Scientist: The target is L-rhamnose mutarotase from Bacillota: MQRVSFVLNIRPEDHTEYIRRHEAVYPELLQAFGEVGIRTYSIFLHEGTLFAYMEVENYEQAQAQLASHEANQRWQAYMSDLLIVNAQGTTSALIPEVFHYHS

The starting design is an 83-residue minibinder: SLEEKIRKFKAQLAKVDRQFILYPGIIRKIRRRRRKIEEEAGGEAREENEEILEEEIEQLINLIRHIIISLPELIAALRAINQ

The two are predicted to dock like this:
């Protein structure tokens, strides 16, 4: 089980619309998350920055499977008018875990 | 092996495809921004939106630039299958 975190960015004016869209994430995409081994997936929003956290069996494999999944492609295209594309031509960047506690 | 070469090609194709998936949304974003500017009489709000439009156009340029950079690797992966 891997813990993975990444950040995405939106303009502050798009905050409300971003939240609204996630009230109706495609059912087929939610099913795909389970099928590719994602066990937990949360997105936190603060001042235009989105902090994504997931627990997944194999992140690299799950990312590859989702990249070719029709529901994920439709969702990514739908969300692309809110997400800021960086200088590397992507919308997200992995961030390191610096502390973990588990009892 | 042939299976490994096909897997590498599919991985490169998926990378390029992900970049292309972003294009329509960036275009919608730019159009929306231009509409806001056309509706504004002037002042600080218009100037800010003009600045943001420049940033959004740069986002599209960065996307196109990185698609172009990705194509040689995709072609090389395809050629490796035919060998």
């Amino acid at each position: 089980m891997q813990r993975v975190s990444f950040v995405l960015n939106i303009r502050p004016e798009d905050h409300t619309e971003y939240i609204r869209r996630h009230e109706a994430v495609y059912p087929e995409l939610l099913q795909a998350f389970g099928e590719v081994g994602i066990r937990t997936y949360s997105i936190f929003l603060h001042e235009g920055t989105l902090f994504a956290y997931m627990e997944v069996e194999n992140y690299e494999q799950a990312q590859a499977q989702l990249a070719s999944h029709e529901a994920n492609q439709r969702w990514q295209a739908y969300m692309s008018d809110l997400l800021i594309v960086n200088a590397q031509g992507t919308t997200s960047a992995l961030i390191p875990e610096v502390f973990h506690y588990h009892s | 092996s042939l299976e490994e070469k096909i897997r590498k090609f599919k991985a490169q194709l998926a990378k390029v495809d992900r970049q292309f998936i972003l294009y329509p949304g960036i275009i919608r974003k730019i159009r929306r921004r231009r509409r806001k500017i056309e509706e504004e009489a002037g002042g600080e709000a218009r100037e800010e939106n003009e600045e943001i439009l420049e940033e959004e156009i740069e986002q599209l340029i960065n996307l196109i630039r990185h698609i172009i950079i990705s194509l040689p690797e995709l072609i090389a992966a395809l050629r490796a299958i035919n060998q």

How does it sit?

Colleague: The structures are computed, and every verdict on binding is a prediction from a modeled interface, not a measurement. On binder helix 1, I21, L22 and I26 lie against the target's Q73 to S80 stretch and the following loop. Further along, the binder's R28 and R32 form salt bridges with target D81, while its R33 and K36 pair with target E13. From helix 2, Q59, N62 and H66 meet the target loop from I84 to G89.

Scientist: Does mutating the binder with I52A and N82L improve binding, or is it a liability?

Colleague: Neither; it's predicted to be neutral. On helix 2, alanine only grazes target R11, where isoleucine rests against it, and position 82 makes no lasting contact either way. The parent, our best design so far, changes only when a round improves on it.

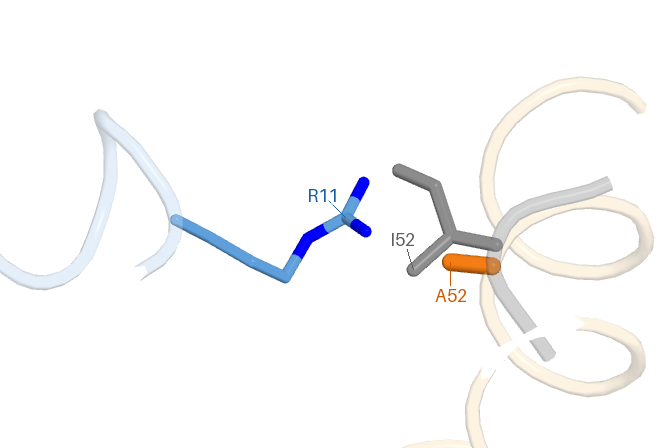
I52A beside target R11, with the old side chain gray, the new one orange and target residues blue. Here and below, any dashes link polar atoms that lie close in one sampled model; the text counts only contacts that most of the models share.

Scientist: Up, down, or flat: binding after I26L and R33A?

Colleague: Down, by prediction. Leucine keeps isoleucine's contact with target V85, but alanine cannot pair with target E13, and binder K36 loses its bridge too. The missing charge pairs are the likelier cause.

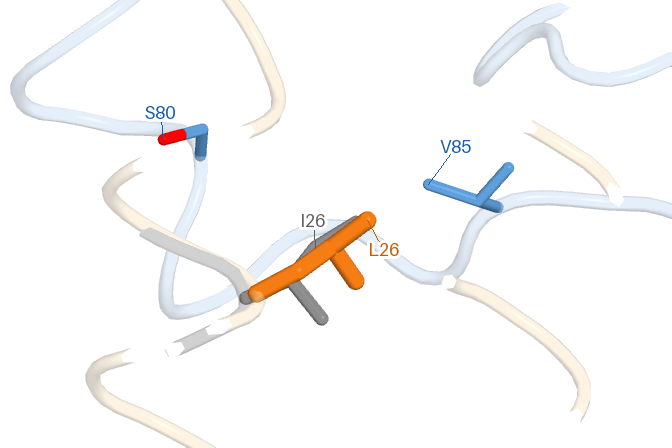
I26L with target S80 and V85.

Scientist: In which direction do K29R and I52A push binding?

Colleague: Sharply downward, in the model. On helix 1, arginine keeps lysine's hydrogen bond to the target's L83 backbone and adds one to its D81 backbone, but presses against positive target R11, which position 52 releases. Repulsion may outweigh the gains, including a new bridge from binder E56 to that same arginine.

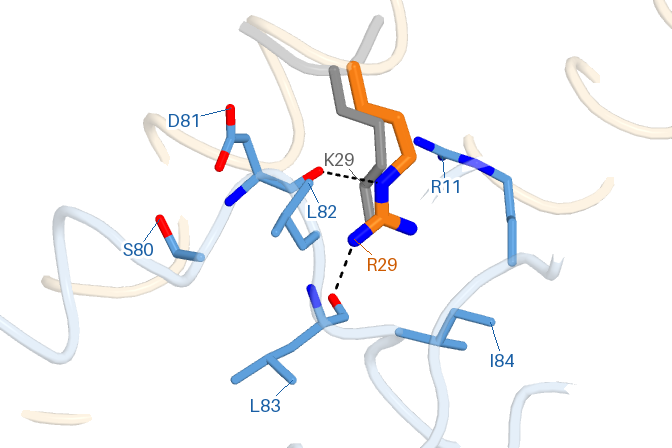
K29R with target R11 and S80 through I84.

Scientist: Do G25L and H66Y weaken the interaction?

Colleague: Yes, they're predicted to. Position 25 trades a backbone hydrogen bond with target S80 for packing. Tyrosine leans on target T90, giving up histidine's hydrogen bonds to the target backbone at A87 and Q88. The binder shifts, and added bulk at either site could be responsible.

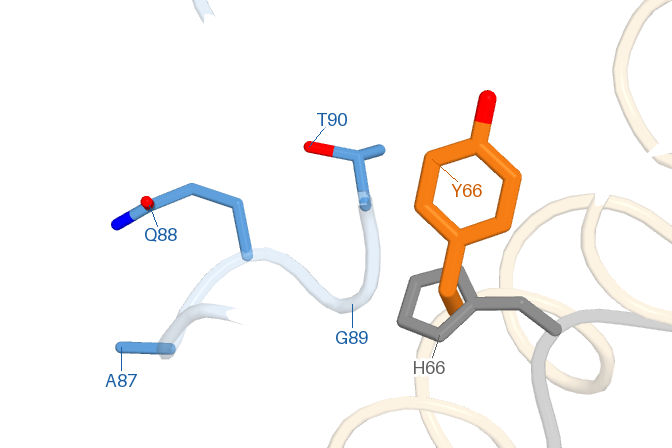
H66Y with target A87 through T90.

Scientist: Are L22Y and R33Q an improvement or a liability?

Colleague: A large predicted liability. Tyrosine preserves leucine's contacts with target S80 and T91 and adds a hydrogen bond to the latter. Neutral glutamine forfeits the bridge to target E13. That points to position 33 again, though the tyrosine may share the blame.

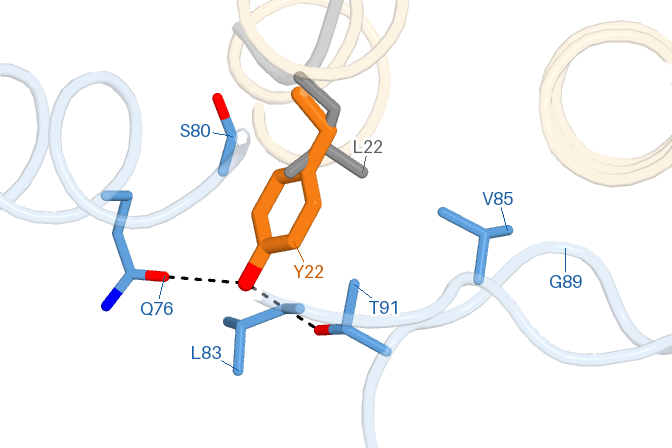
L22Y with target residues including S80 and T91.

Scientist: Is binding up, down, or flat after I21S and R32E?

Colleague: Far down in the prediction, and the binder can't be placed reliably. In the parent, I21 covers target Q73, Q76 and A77. Serine offers much less nonpolar surface, and glutamate at 32 could repel target D81, but without a trustworthy structure both explanations are conjecture.

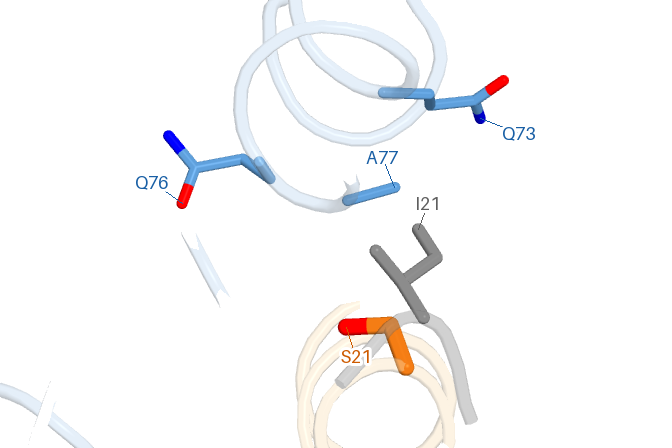
I21S with target Q73, Q76 and A77.

Scientist: Which way does E55D push binding?

Colleague: Nowhere; predicted binding stays put. This helix 2 glutamate only brushes target R11, so the shorter aspartate seems to lose little by falling out of reach.

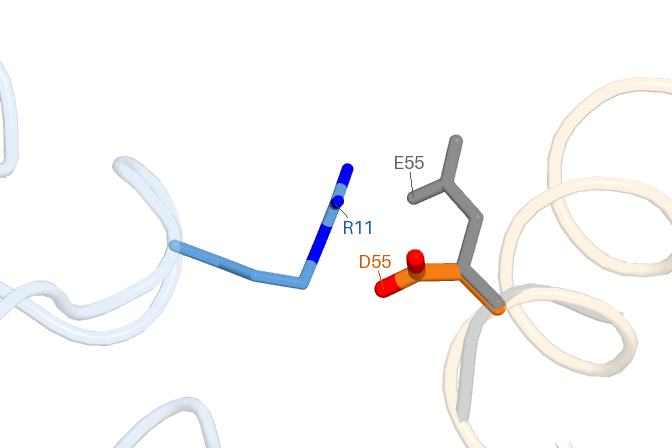
E55D with target R11.

Scientist: Do D17N and I52A weaken the interaction?

Colleague: No, the modeled interaction is essentially unaffected. On helix 1, asparagine finds a hydrogen bond to the target's A67 backbone that aspartate lacks, while alanine again withdraws from target R11. The effects may be small, or may cancel.

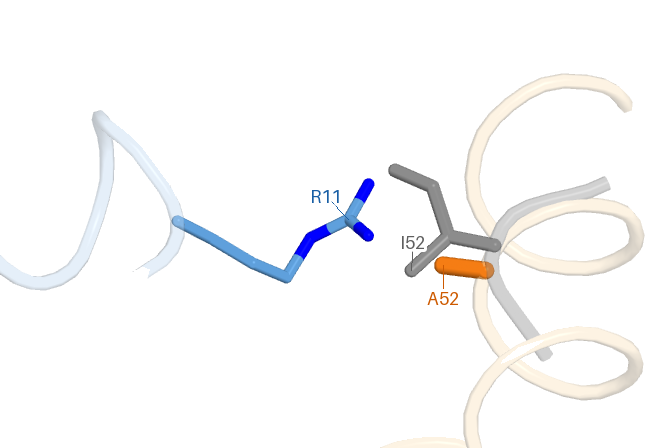
I52A with target R11.

Scientist: Does R33H alone help, or is it a liability?

Colleague: It's predicted to be a severe liability. Histidine is shorter than arginine and mostly uncharged, and both binder positions 33 and 36 lose their bridges to target E13. This single mutation suggests that the pairing is worth more than relief from the like charge of nearby target R11.

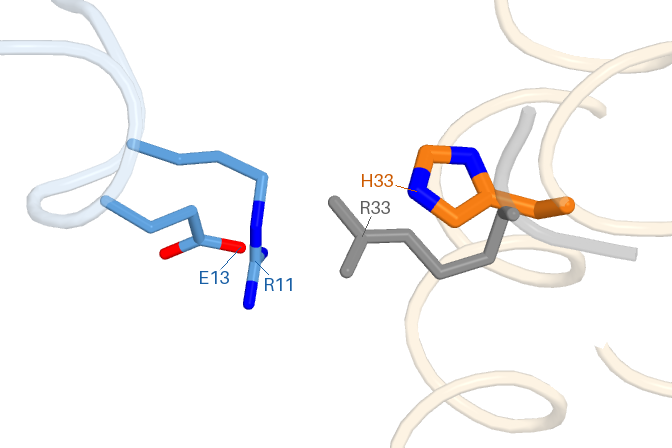
R33H with target R11 and E13.

Scientist: Up, down, or flat with R32K and E48M?

Colleague: Down, as computed. Lysine keeps the charge but drops the bridge to target D81, and binder K36 lets go of target E13. Position 48 on helix 2 has no regular partner before or after, so arginine's reach and forked tip are probably what is missed.

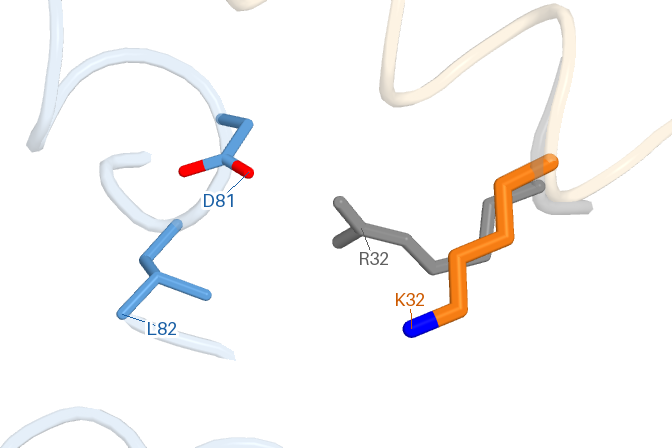
R32K with target D81 and L82.

Scientist: Where does R18H push binding?

Colleague: Nowhere much, the model says. On helix 1, arginine's packing against target A67 gives way to a faint touch on target Q76, suggesting that the original contact contributes little.

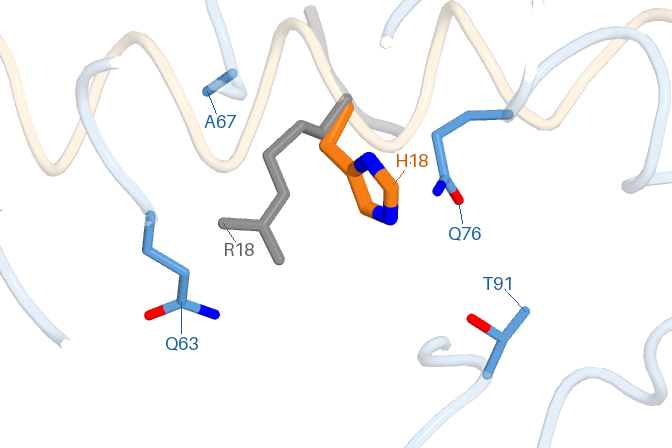
R18H with target Q63, A67, Q76 and T91.

Scientist: Does L13R weaken the interaction?

Colleague: No, the predicted interaction tightens, and this becomes the parent. Neither leucine nor arginine at this helix 1 position holds on to the target, so the contacts don't explain the gain.

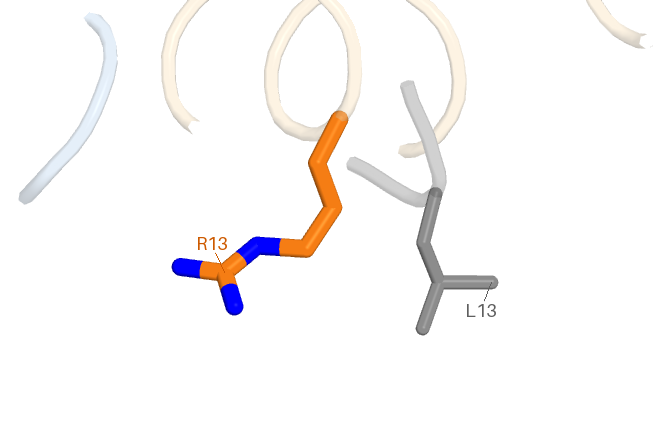
L13R, with no target residue close enough to draw.

Scientist: On that parent, do E55R and L63Y help or hurt?

Colleague: They hurt predicted binding. Position 55 now puts a positive charge beside target R11. Further along helix 2, tyrosine only skims target V85 and G89, as leucine does. Binder H66 also loses part of its hold on the loop, and binder L22 moves from target T91 toward Q76 and S80. Repulsion or rearrangement could explain the loss.

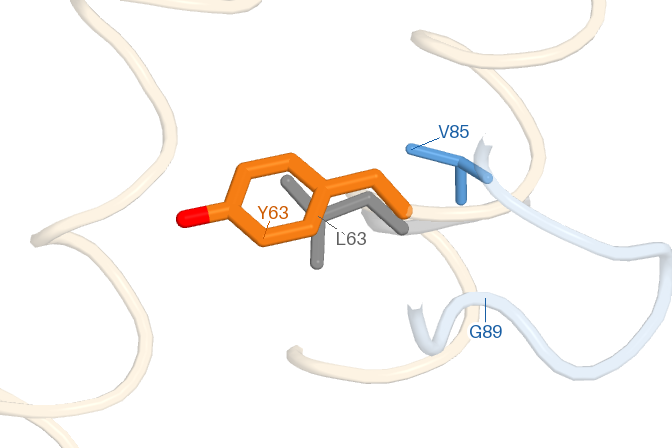
L63Y with target V85 and G89.

Scientist: After R32W, is binding up, down, or flat?

Colleague: The prediction goes down. Uncharged tryptophan loses the bridge to target D81 and finds no stable replacement. The binder's neighboring R28 and K29 each shed a contact too, so bulk seems a poor substitute for arginine here.

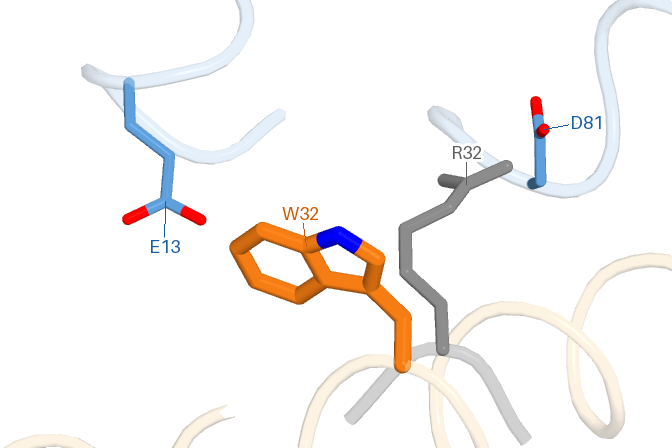
R32W with target E13 and D81.

Scientist: In which direction do A14D and R18Y push binding?

Colleague: Upward, by prediction, and both join the parent. On helix 1, position 14 moves its contact from target A64 to A67. Arginine at 18 only grazes target Q63 and A67 in the outgoing parent, whereas tyrosine lies against target Q76 and T91 and hydrogen-bonds to the threonine. A ring with a polar tip plausibly suits that surface, even though hydrogen bonds to target S80 and Y78 are lost. This round can't divide the credit between the mutations.

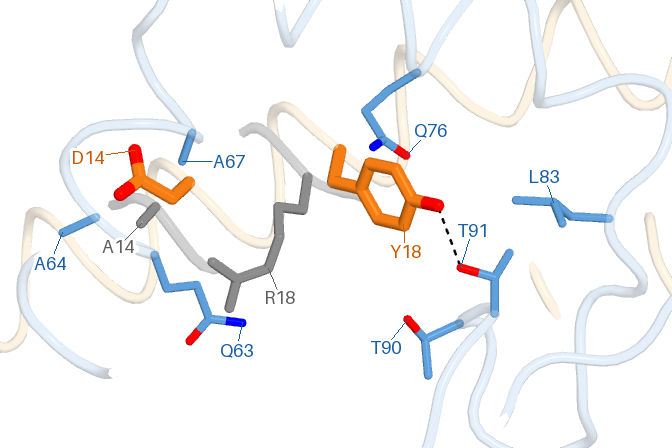
R18Y and A14D with target residues including A64, A67, Q76 and T91.

Scientist: Do Y18R and A41E weaken the interaction?

Colleague: Yes, in the model, so the parent stands. Restoring arginine gives up target Q76 and T91 for a light touch on target A67. Position 41, in the binder's loop, has no persistent target contact either way. Since binder D14 is still present, this supports a contribution from the tyrosine without fully isolating it.

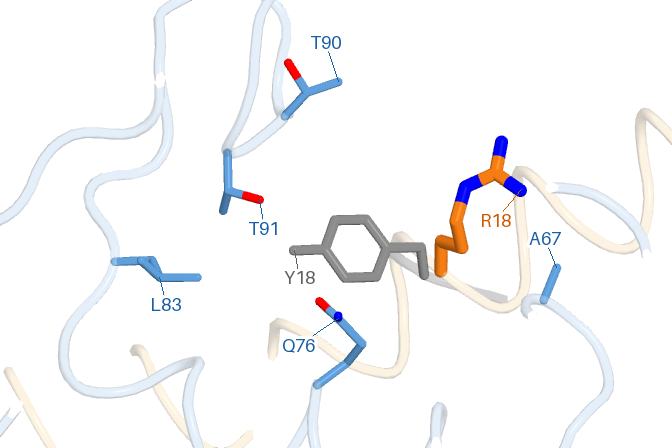
Y18R with target residues including A67, Q76 and T91.

Scientist: Which design comes out best overall?

Colleague: The one carrying L13R, A14D and R18Y. It has a confidently modeled interface and is predicted to bind far better than the start: SLEEKIRKFKAQRDKVDYQFILYPGIIRKIRRRRRKIEEEAGGEAREENEEILEEEIEQLINLIRHIIISLPELIAALRAINQ

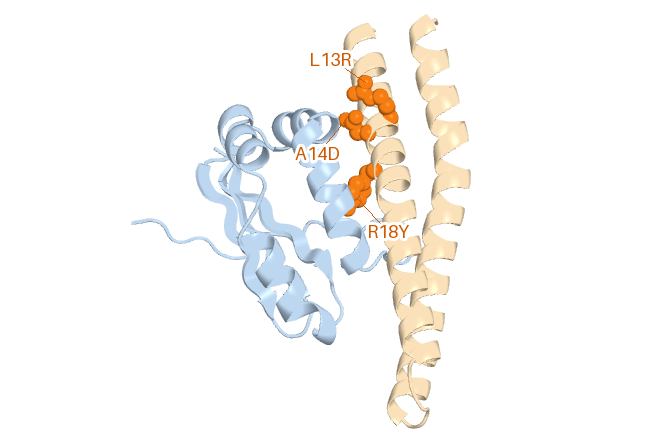
The final complex, with the target pale blue, the binder pale orange and side chains that differ from the start as orange spheres.

Scientist: So what does this target want from a binder?

Colleague: The predictions favor a helix that packs along one stretch and pairs charges along the next. The binder's Y18, I21, L22 and I26 supply aromatic and aliphatic surface around target Q76, V85 and T91, with the tyrosine adding a hydrogen bond. Then come long positive side chains: binder R28 and R32 for target D81, and binder R33 and K36 for target E13. On helix 2, polar Q59 and H66 hydrogen-bond to the target loop's backbone. Binder R13 is favored for unclear reasons, and D14 only as part of a pair.

The predictions argue most clearly against replacing the binder's arginines at 32 and 33, since every design that does so fares worse, even with lysine at 32. More tentatively, because those mutations come in pairs, they disfavor extra positive charge near target R11, a small polar residue at binder position 21, and added bulk at 25 and 66.